Engineer: The target is a bacterial thioredoxin domain-containing protein: MTLLHPPLIGACTLALASLLAPMAQAADMGQTAPSFELPGHKGPIQLSAYKGKTVYLDFWASWCGPCKQSFPWMNDMQKRYSSSGLRVIGVNLDQKTDDAKAFLADTPAHFDVAYDPEGKTPKSYGIKGMPTSLLIGPDGKVLMVHQGFKEENRPELEKQIKQALHLKD

The starting design is a 78-residue minibinder: MSIHKRRAIRALDDLEEDIERKARRDPSGEMAELLREVRRLVRLIRRKLAAYPDDDDDMMMFASRIQLAARLVKDMIN

The predicted pose of the binder on its target:
């Protein structure tokens, strides 16, 4: 890859060339989560409205195969821990929101869903693949970033949620 | 072939086609130079994708990375 191309060529080739390197980028742990205000299933969703709550933020799309596997577990987490201050937010990245709605008809979400068809949040959060989840504390700081979702991840992810809520293991 | 591989390949093909259309307007210009670089990178990316087993979680993650990267590049050129 040459580094002397015009800025557009350089940026485009860098974005594609990064696919050939090992993925090491994660969202900034310990930093304040980027703000957003997005249309949602039940009206606008603003991250700032969740100050004082612990937020499990999950990025998903209808074309992401593993994203479907996490929804029953996220519904269970919302159900178990909402009274302890947990809020689950699923941020949808489909360019066509009708695709997201079709997915949700088959795979119900019992948590808040925000729609980002313009793809603003992948840029601000540094989302490089899906699913990607973040745990955000009551002060808005990122406590955990997790990429992918497998059944064996469930116990550790739930432990992180409980720790963020100051609950006993 | 896995649907996840097919969707990722389609995203790369769509991107390449968009750049090709723009390059035809000015064969000695910036889009024509970008097209040459993108074609080289897409060949390597497709080879890496093809090497994954079809029901592999790492393949599905990589396929999602391809789709997000292709979307980013399409936004940059438009």
């Amino acid at each position: 890859m040459t580094l002397l191309h015009p800025p557009l060529i350089g940026a485009c080739t860098l974005a594609l060339a990064s696919l050939l390197a090992p993925m090491a980028q994660a969202a900034d742990m310990g930093q304040t989560a980027p703000s957003f205000e997005l249309p949602g299933h039940k009206g606008p969703i603003q991250l700032s409205a969740y100050k004082g709550k612990t937020v499990y933020l999950d990025f998903w799309a209808s074309w992401c195969g593993p994203c479907k596997q996490s929804f029953p577990w996220m519904n269970d987490m919302q159900k178990r821990y909402s009274s302890s201050g947990l809020r689950v937010i699923g941020v949808n990245l489909d360019q066509k929101t009708d695709d997201a709605k079709a997915f949700l008809a088959d795979t119900p979400a019992h948590f808040d869903v925000a729609y980002d068809p313009e793809g603003k949040t992948p840029k601000s959060y540094g989302i490089k693949g899906m699913p990607t989840s973040l745990l955000i504390g009551p002060d808005g700081k990122v406590l955990m970033v997790h990429q992918g979702f497998k059944e064996e991840n469930r116990p550790e992810l739930e432990k992180q949620i409980k720790q963020a809520l100051h609950l006993k293991d | 072939m896995s649907i996840h591989k097919r969707r990722a390949i389609r995203a790369l093909d769509d991107l390449e086609e968009d750049i090709e259309r723009k390059a035809r307007r000015d064969p000695s210009g910036e889009m024509a130079e970008l097209l040459r670089e993108v074609r080289r990178l897409v060949r390597l990316i497709r080879r890496k994708l093809a090497a994954y087993p079809d029901d592999d979680d790492d393949m599905m993650m990589f396929a999602s990375r391809i789709q997000l990267a292709a979307r980013l590049v399409k936004d940059m050129i438009n």

Where do they meet?

Analyst: Binder helix 2 lies along the greasy target helix running from L8 to L20. Binder helix 3 touches that helix too, and reaches target W63, P66 and the loop from I127 to M130. All structures and outcomes here come from a structural model, so they are plausible but unverified predictions.

Engineer: With the start as the reference, take E33G with S64L. Binder E33 hydrogen-bonds to target H5 and touches I9; binder S64 rests on target M130 and bonds to its backbone. Would this variant be preferred?

Analyst: No, the reference is predicted to bind far better. The variant has no reliable placement on the target. Leucine cannot make serine's hydrogen bond and glycine can loosen a helix, so either replacement could be responsible.

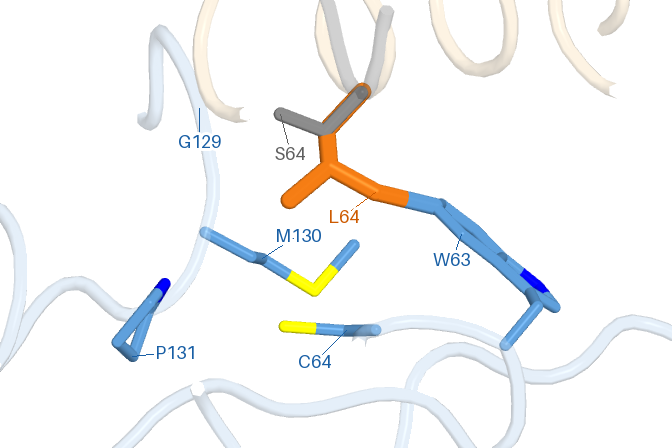
S64L near target W63 and M130, with the old side chain gray, the new one orange and target residues blue. Dashes in these pictures mark polar contacts in a single prediction; some don't hold up in repeat predictions, and the text doesn't count them.

Engineer: Binder D57, in helix 3, touches target K150. Does D57E weaken the interaction?

Analyst: No, the predicted interaction is essentially unaffected. Glutamate keeps the charge and the contact. Binder D58 gains a salt bridge to target K150, without evident benefit, and D57 stays.

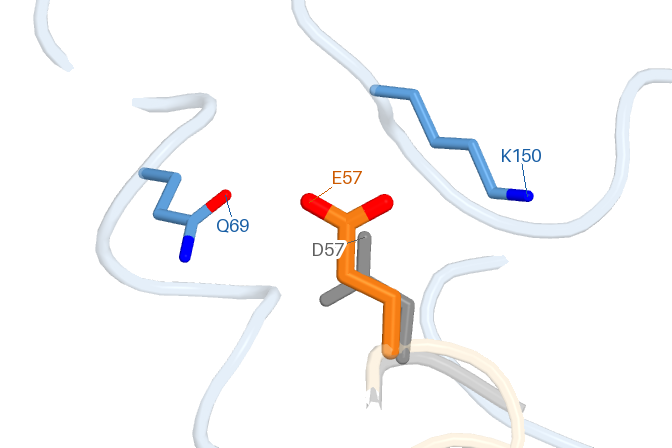
D57E with target Q69 and K150.

Engineer: Further along helix 3, R71 hydrogen-bonds to the backbone of target L93 and P117 and lies against Q95. What does R71Q do?

Analyst: It weakens predicted binding. Glutamine bonds to target Q95 but loses the backbone bonds. Arginine's reach and spread of donors probably suit those carbonyls better.

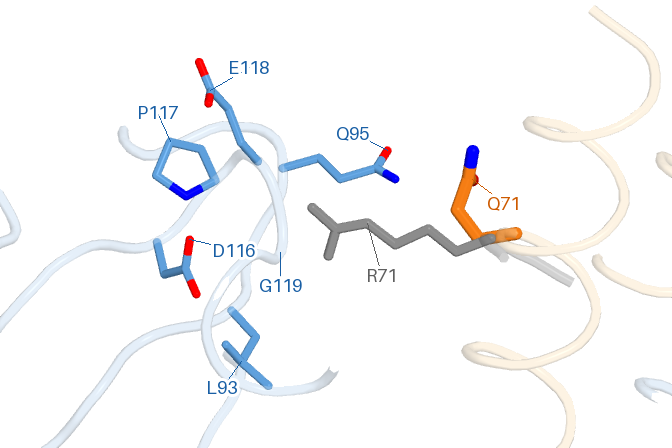
R71Q with target L93, Q95 and P117.

Engineer: Next, E33L with M61Y. Binder E33 meets target H5 and I9, while M61, in helix 3, touches target M23, G129, M130 and Q147. Does this variant hold on as well as before?

Analyst: Yes, and it is predicted to hold better, so both replacements enter the reference. L33 keeps target I9 without the bond to H5. Y61 trades target M23 for G148, and binder D58 forms a salt bridge with target K150. Leucine may suit the greasy helix and a flat ring the glycine-bearing loops, but the credit cannot be divided.

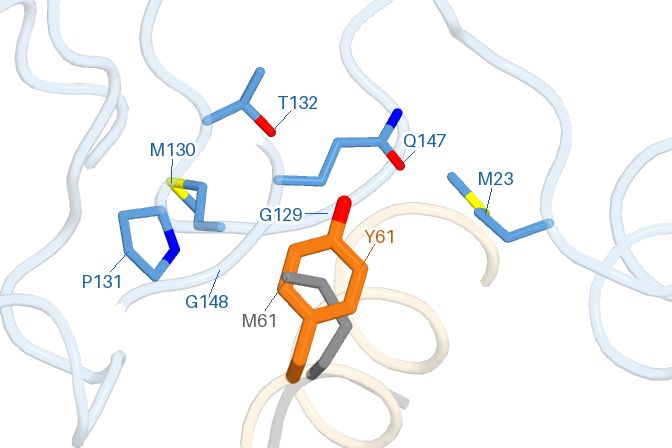
M61Y with target M23, G129, M130, Q147 and G148.

Engineer: Would Y61L with R71G be preferred? Binder Y61 covers target G129, M130, Q147 and G148, and R71 has its bonds to the target backbone.

Analyst: No, the reference is expected to bind far better. L61 touches target M23 but gives up Q147 and G148, and G71 makes no lasting contact. Given R71Q, losing arginine probably contributes, though neither replacement is isolated.

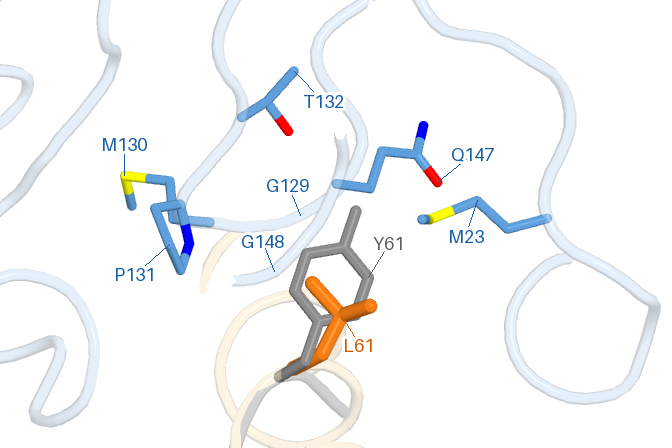
Y61L with target M23, G129, M130, Q147 and G148.

Engineer: Binder A69, in helix 3, sits against target L19. Does A69V weaken the interaction?

Analyst: Yes, it weakens the modelled interaction. Valine adds target A15 and L16, and binder I66 reaches target L19, but binder L68 loses target K128. A branched side chain may wedge this close fit apart, and valine favors helices less than alanine does.

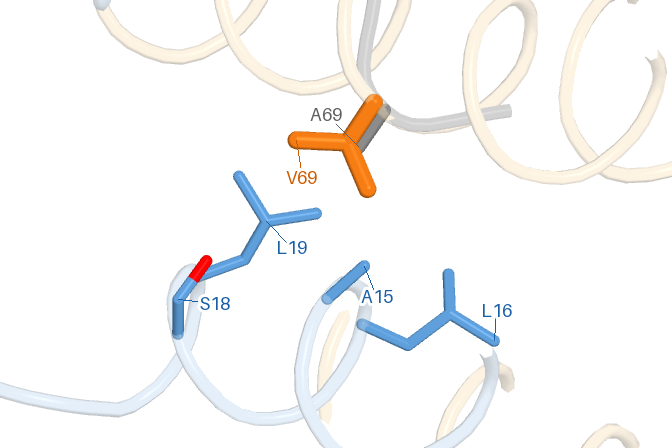
A69V with target A15, L16 and L19.

Engineer: In helix 2, V38 touches target L16. What does V38A do?

Analyst: Nothing notable; predicted binding holds steady, and V38 stays. Alanine only grazes target L16, but binder L41, I45 and V73 also surround that leucine in the reference, which may make the contact dispensable.

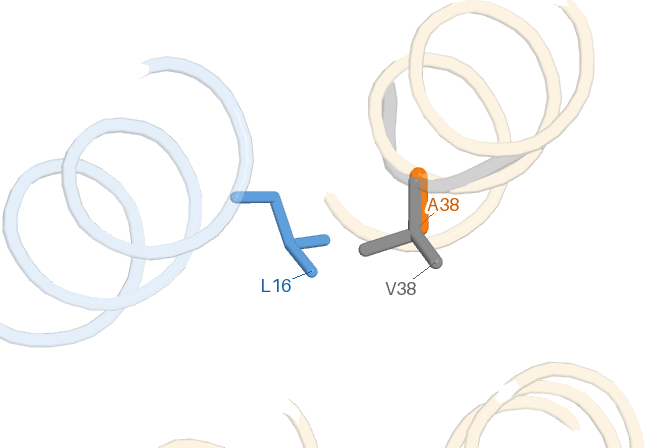
V38A with target L16.

Engineer: Binder E30, also in helix 2, lies against target P6 and I9. Does the E30W variant hold on as well?

Analyst: Yes, just as well in the prediction, so the reference stands. Tryptophan adds target L4, and binder L68 picks up target I127. Extra surface near the target's possibly flexible N terminus seems to be worth little.

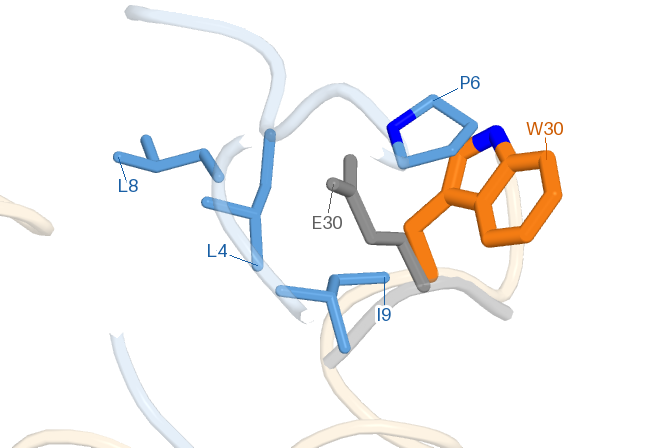
E30W with target L4, P6 and I9.

Engineer: Binder L68, in helix 3, nestles among target W63, K128, G129 and M130. Would L68V be preferred?

Analyst: No, the reference is predicted to bind better. Of those neighbors, valine keeps only K128. It is probably too short to span the site, and a new bond from binder R7 to the backbone of target W63 does not make up for it.

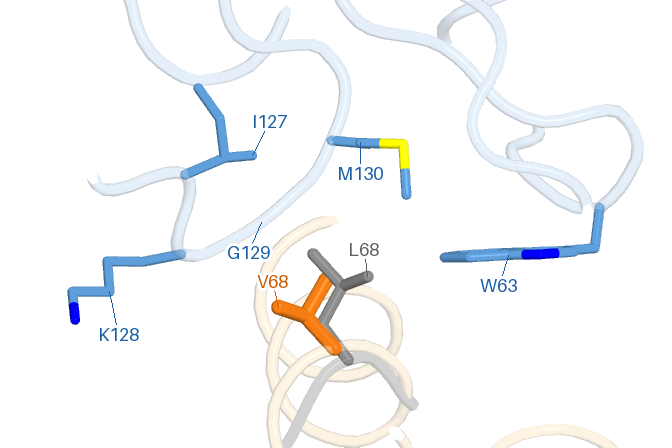
L68V with target W63 and the loop from I127 to M130.

Engineer: Back to binder D57, against target K150. Does D57Q weaken the interaction?

Analyst: No, the computed interaction tightens, and Q57 joins the reference. Glutamine keeps target K150 and hydrogen-bonds to target Q69. The equally long glutamate brought no gain on the earlier reference, so the neutral amide probably matters more than reach alone.

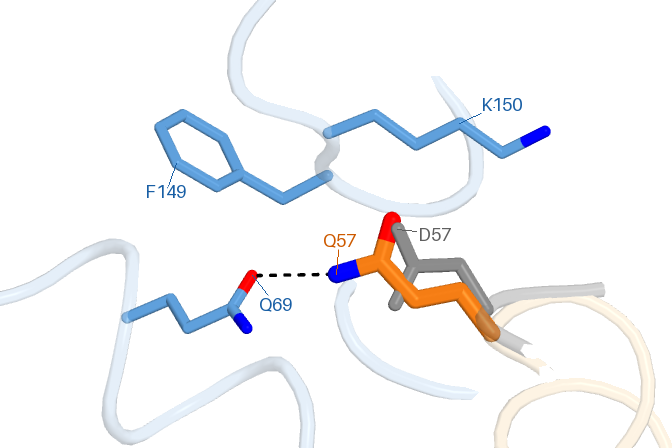
D57Q with target Q69, F149 and K150.

Engineer: What does L68W with D75R do? Binder L68 now touches target W63 and I127 through M130, while D75, later in helix 3, has no stable contact.

Analyst: Predicted binding holds steady, and neither is kept. W68 extends to target L93 and P122, and R75 meets target Q95. However, binder Q57 loses its bond to target Q69, and binder R71 its bond to target L93. Gains and losses may cancel.

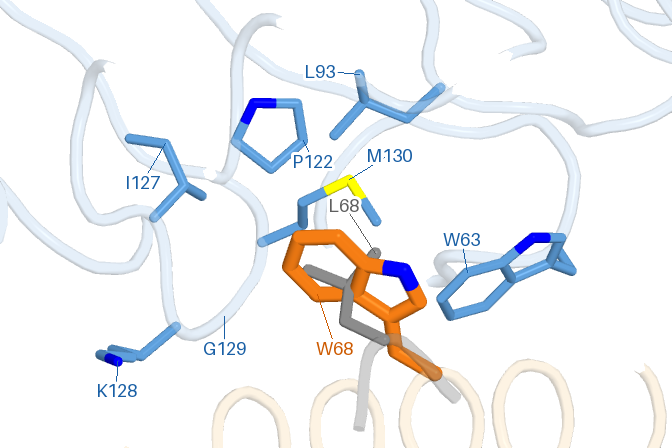
L68W, from the variant with D75R, with target W63, L93, P122 and M130.

Engineer: And L68W alone, replacing that same leucine between target W63 and the loop? Does it hold on as well as the reference?

Analyst: No, it is predicted to hold far less well. The ring touches target W63, L93, P122 and M130 but leaves I127 through G129, perhaps because it is too bulky to settle there. The comparison suggests that D75R compensates in the paired variant, but does not show it would help alongside leucine.

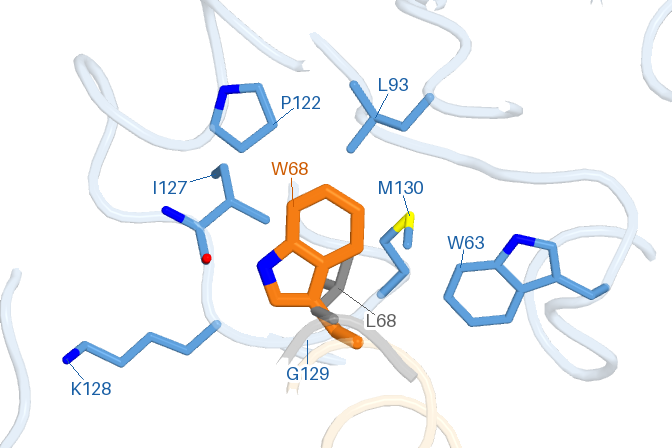
L68W alone, with target W63, L93, P122 and the loop from I127 to M130.

Engineer: Binder E30 touches target I9 in the current reference. Would E30D be preferred?

Analyst: No, neither is expected to bind better, so E30 stays. The shorter acid still reaches target I9, and binder R65 gains target K128. With tryptophan also neutral, this position appears tolerant.

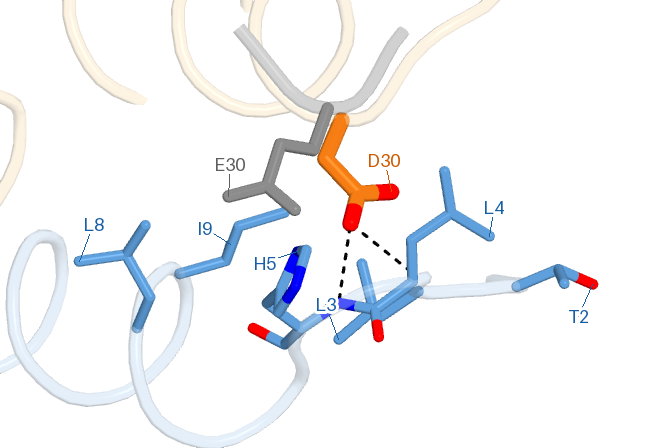
E30D with target H5, L8 and I9.

Engineer: Does L68F weaken the interaction? It replaces the binder leucine lying against target W63 and I127 through M130.

Analyst: Yes, it weakens the predicted interaction. Phenylalanine reaches target L93 and P122 but loses G129, and binder R71 loses its bond to the backbone of target P117. The ring may intrude on the area that arginine uses.

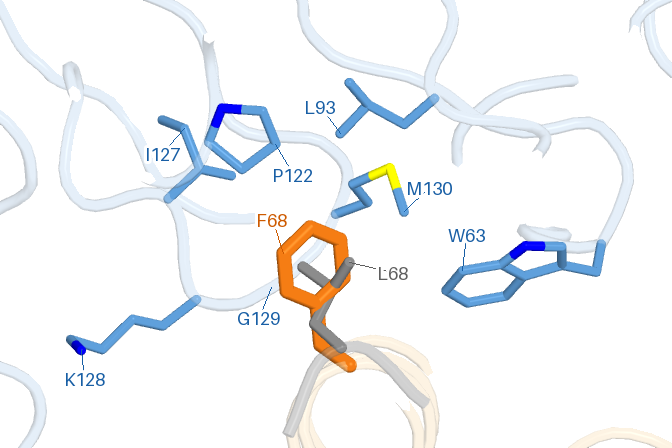
L68F with target W63, L93, P122 and the loop from I127 to M130.

Engineer: Binder M60, in helix 3, rests on target P66. What does M60I do?

Analyst: It sharply weakens modelled binding. Isoleucine still touches target P66, but binder L68 loses target W63. Branching near the backbone might shift the helix, though the contacts hardly explain so large a drop.

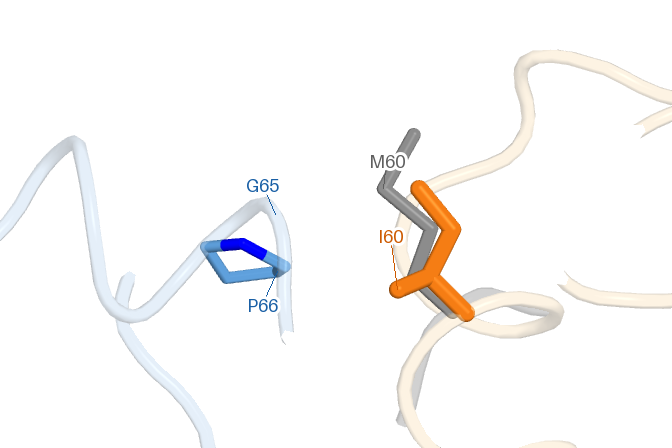
M60I with target G65 and P66.

Engineer: Binder Q67, in the same helix, lies against target W63. Does the Q67M variant hold on as well?

Analyst: Yes, and even better by prediction, so M67 enters the reference. The partner is still target W63. A flexible, nonpolar thioether probably suits the indole ring better than an amide, which is costly to strip of water.

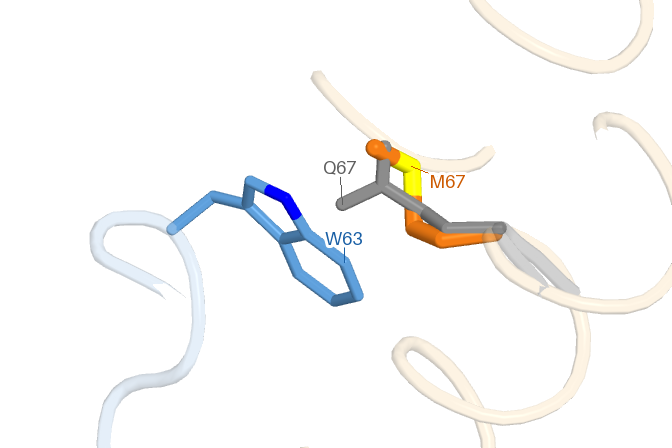
Q67M with target W63.

Engineer: Take R65A with L72H, both in helix 3. R65 bonds to the backbone of target S18 and touches L19 and M23; L72 only brushes target A15 and K123. Would this variant be preferred?

Analyst: No, neither it nor the reference is predicted to bind better, so nothing is kept. A65 loses the bond, and both new residues make only faint contact. Binder L68 loses target I127 and K128, while binder Y61 gains hydrogen bonds to target Q147 and the G129 backbone, which may offset the losses.

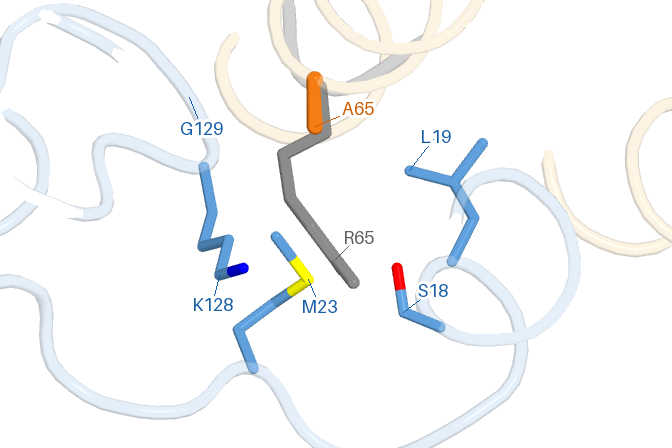
R65A with target S18, L19, M23, K128 and G129.

Engineer: With M67 now beside it, binder L68 still touches target W63 and I127 through M130. Does L68W weaken the interaction here?

Analyst: Yes, it weakens the computed interaction. Tryptophan reaches target L93 and P122 and bonds to the I127 backbone, but it loses target W63, as do binder R7 and S64. Again, the bulk seems to disturb the surrounding fit.

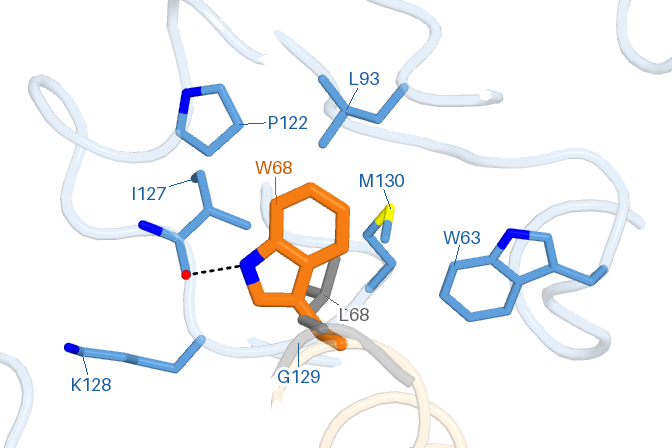
L68W in the M67 background, with target W63, L93, P122 and I127.

Engineer: Which design is best overall?

Analyst: The one carrying E33L, D57Q, M61Y and Q67M. It has a confidently modelled interface and is predicted to bind far better than the start.

Its sequence is: MSIHKRRAIRALDDLEEDIERKARRDPSGEMALLLREVRRLVRLIRRKLAAYPDDDQDMMYFASRIMLAARLVKDMIN

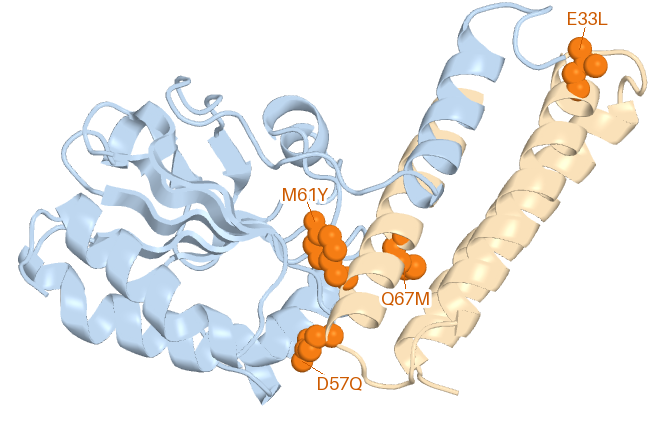
The whole final complex, with the target pale blue, the binder pale orange and side chains that differ from the start as orange spheres.

Engineer: What does this target want from a binder?

Analyst: The predictions favor a binder whose helix 3 fits closely around target W63, P66 and the I127 to M130 loop. That means methionine at binder positions 60 and 67, leucine at 68, a small alanine at 69, and arginine at 71 to reach the target backbone. Glutamine is favored at 57, although its bond to target Q69 does not persist in the final model.

L33 and Y61 are favored as a pair. S64, which bonds to the target backbone, is prudent to keep, though it is never replaced alone. Binder L34, L41 and I45 cover the greasy target helix but are untested, while positions 30 and 38 tolerate the replacements tried.

The predictions argue against isoleucine at 60, valine at 68 or 69, an aromatic ring introduced alone at 68, and shortening R71. At this site, fit appears to matter more than touching additional target residues.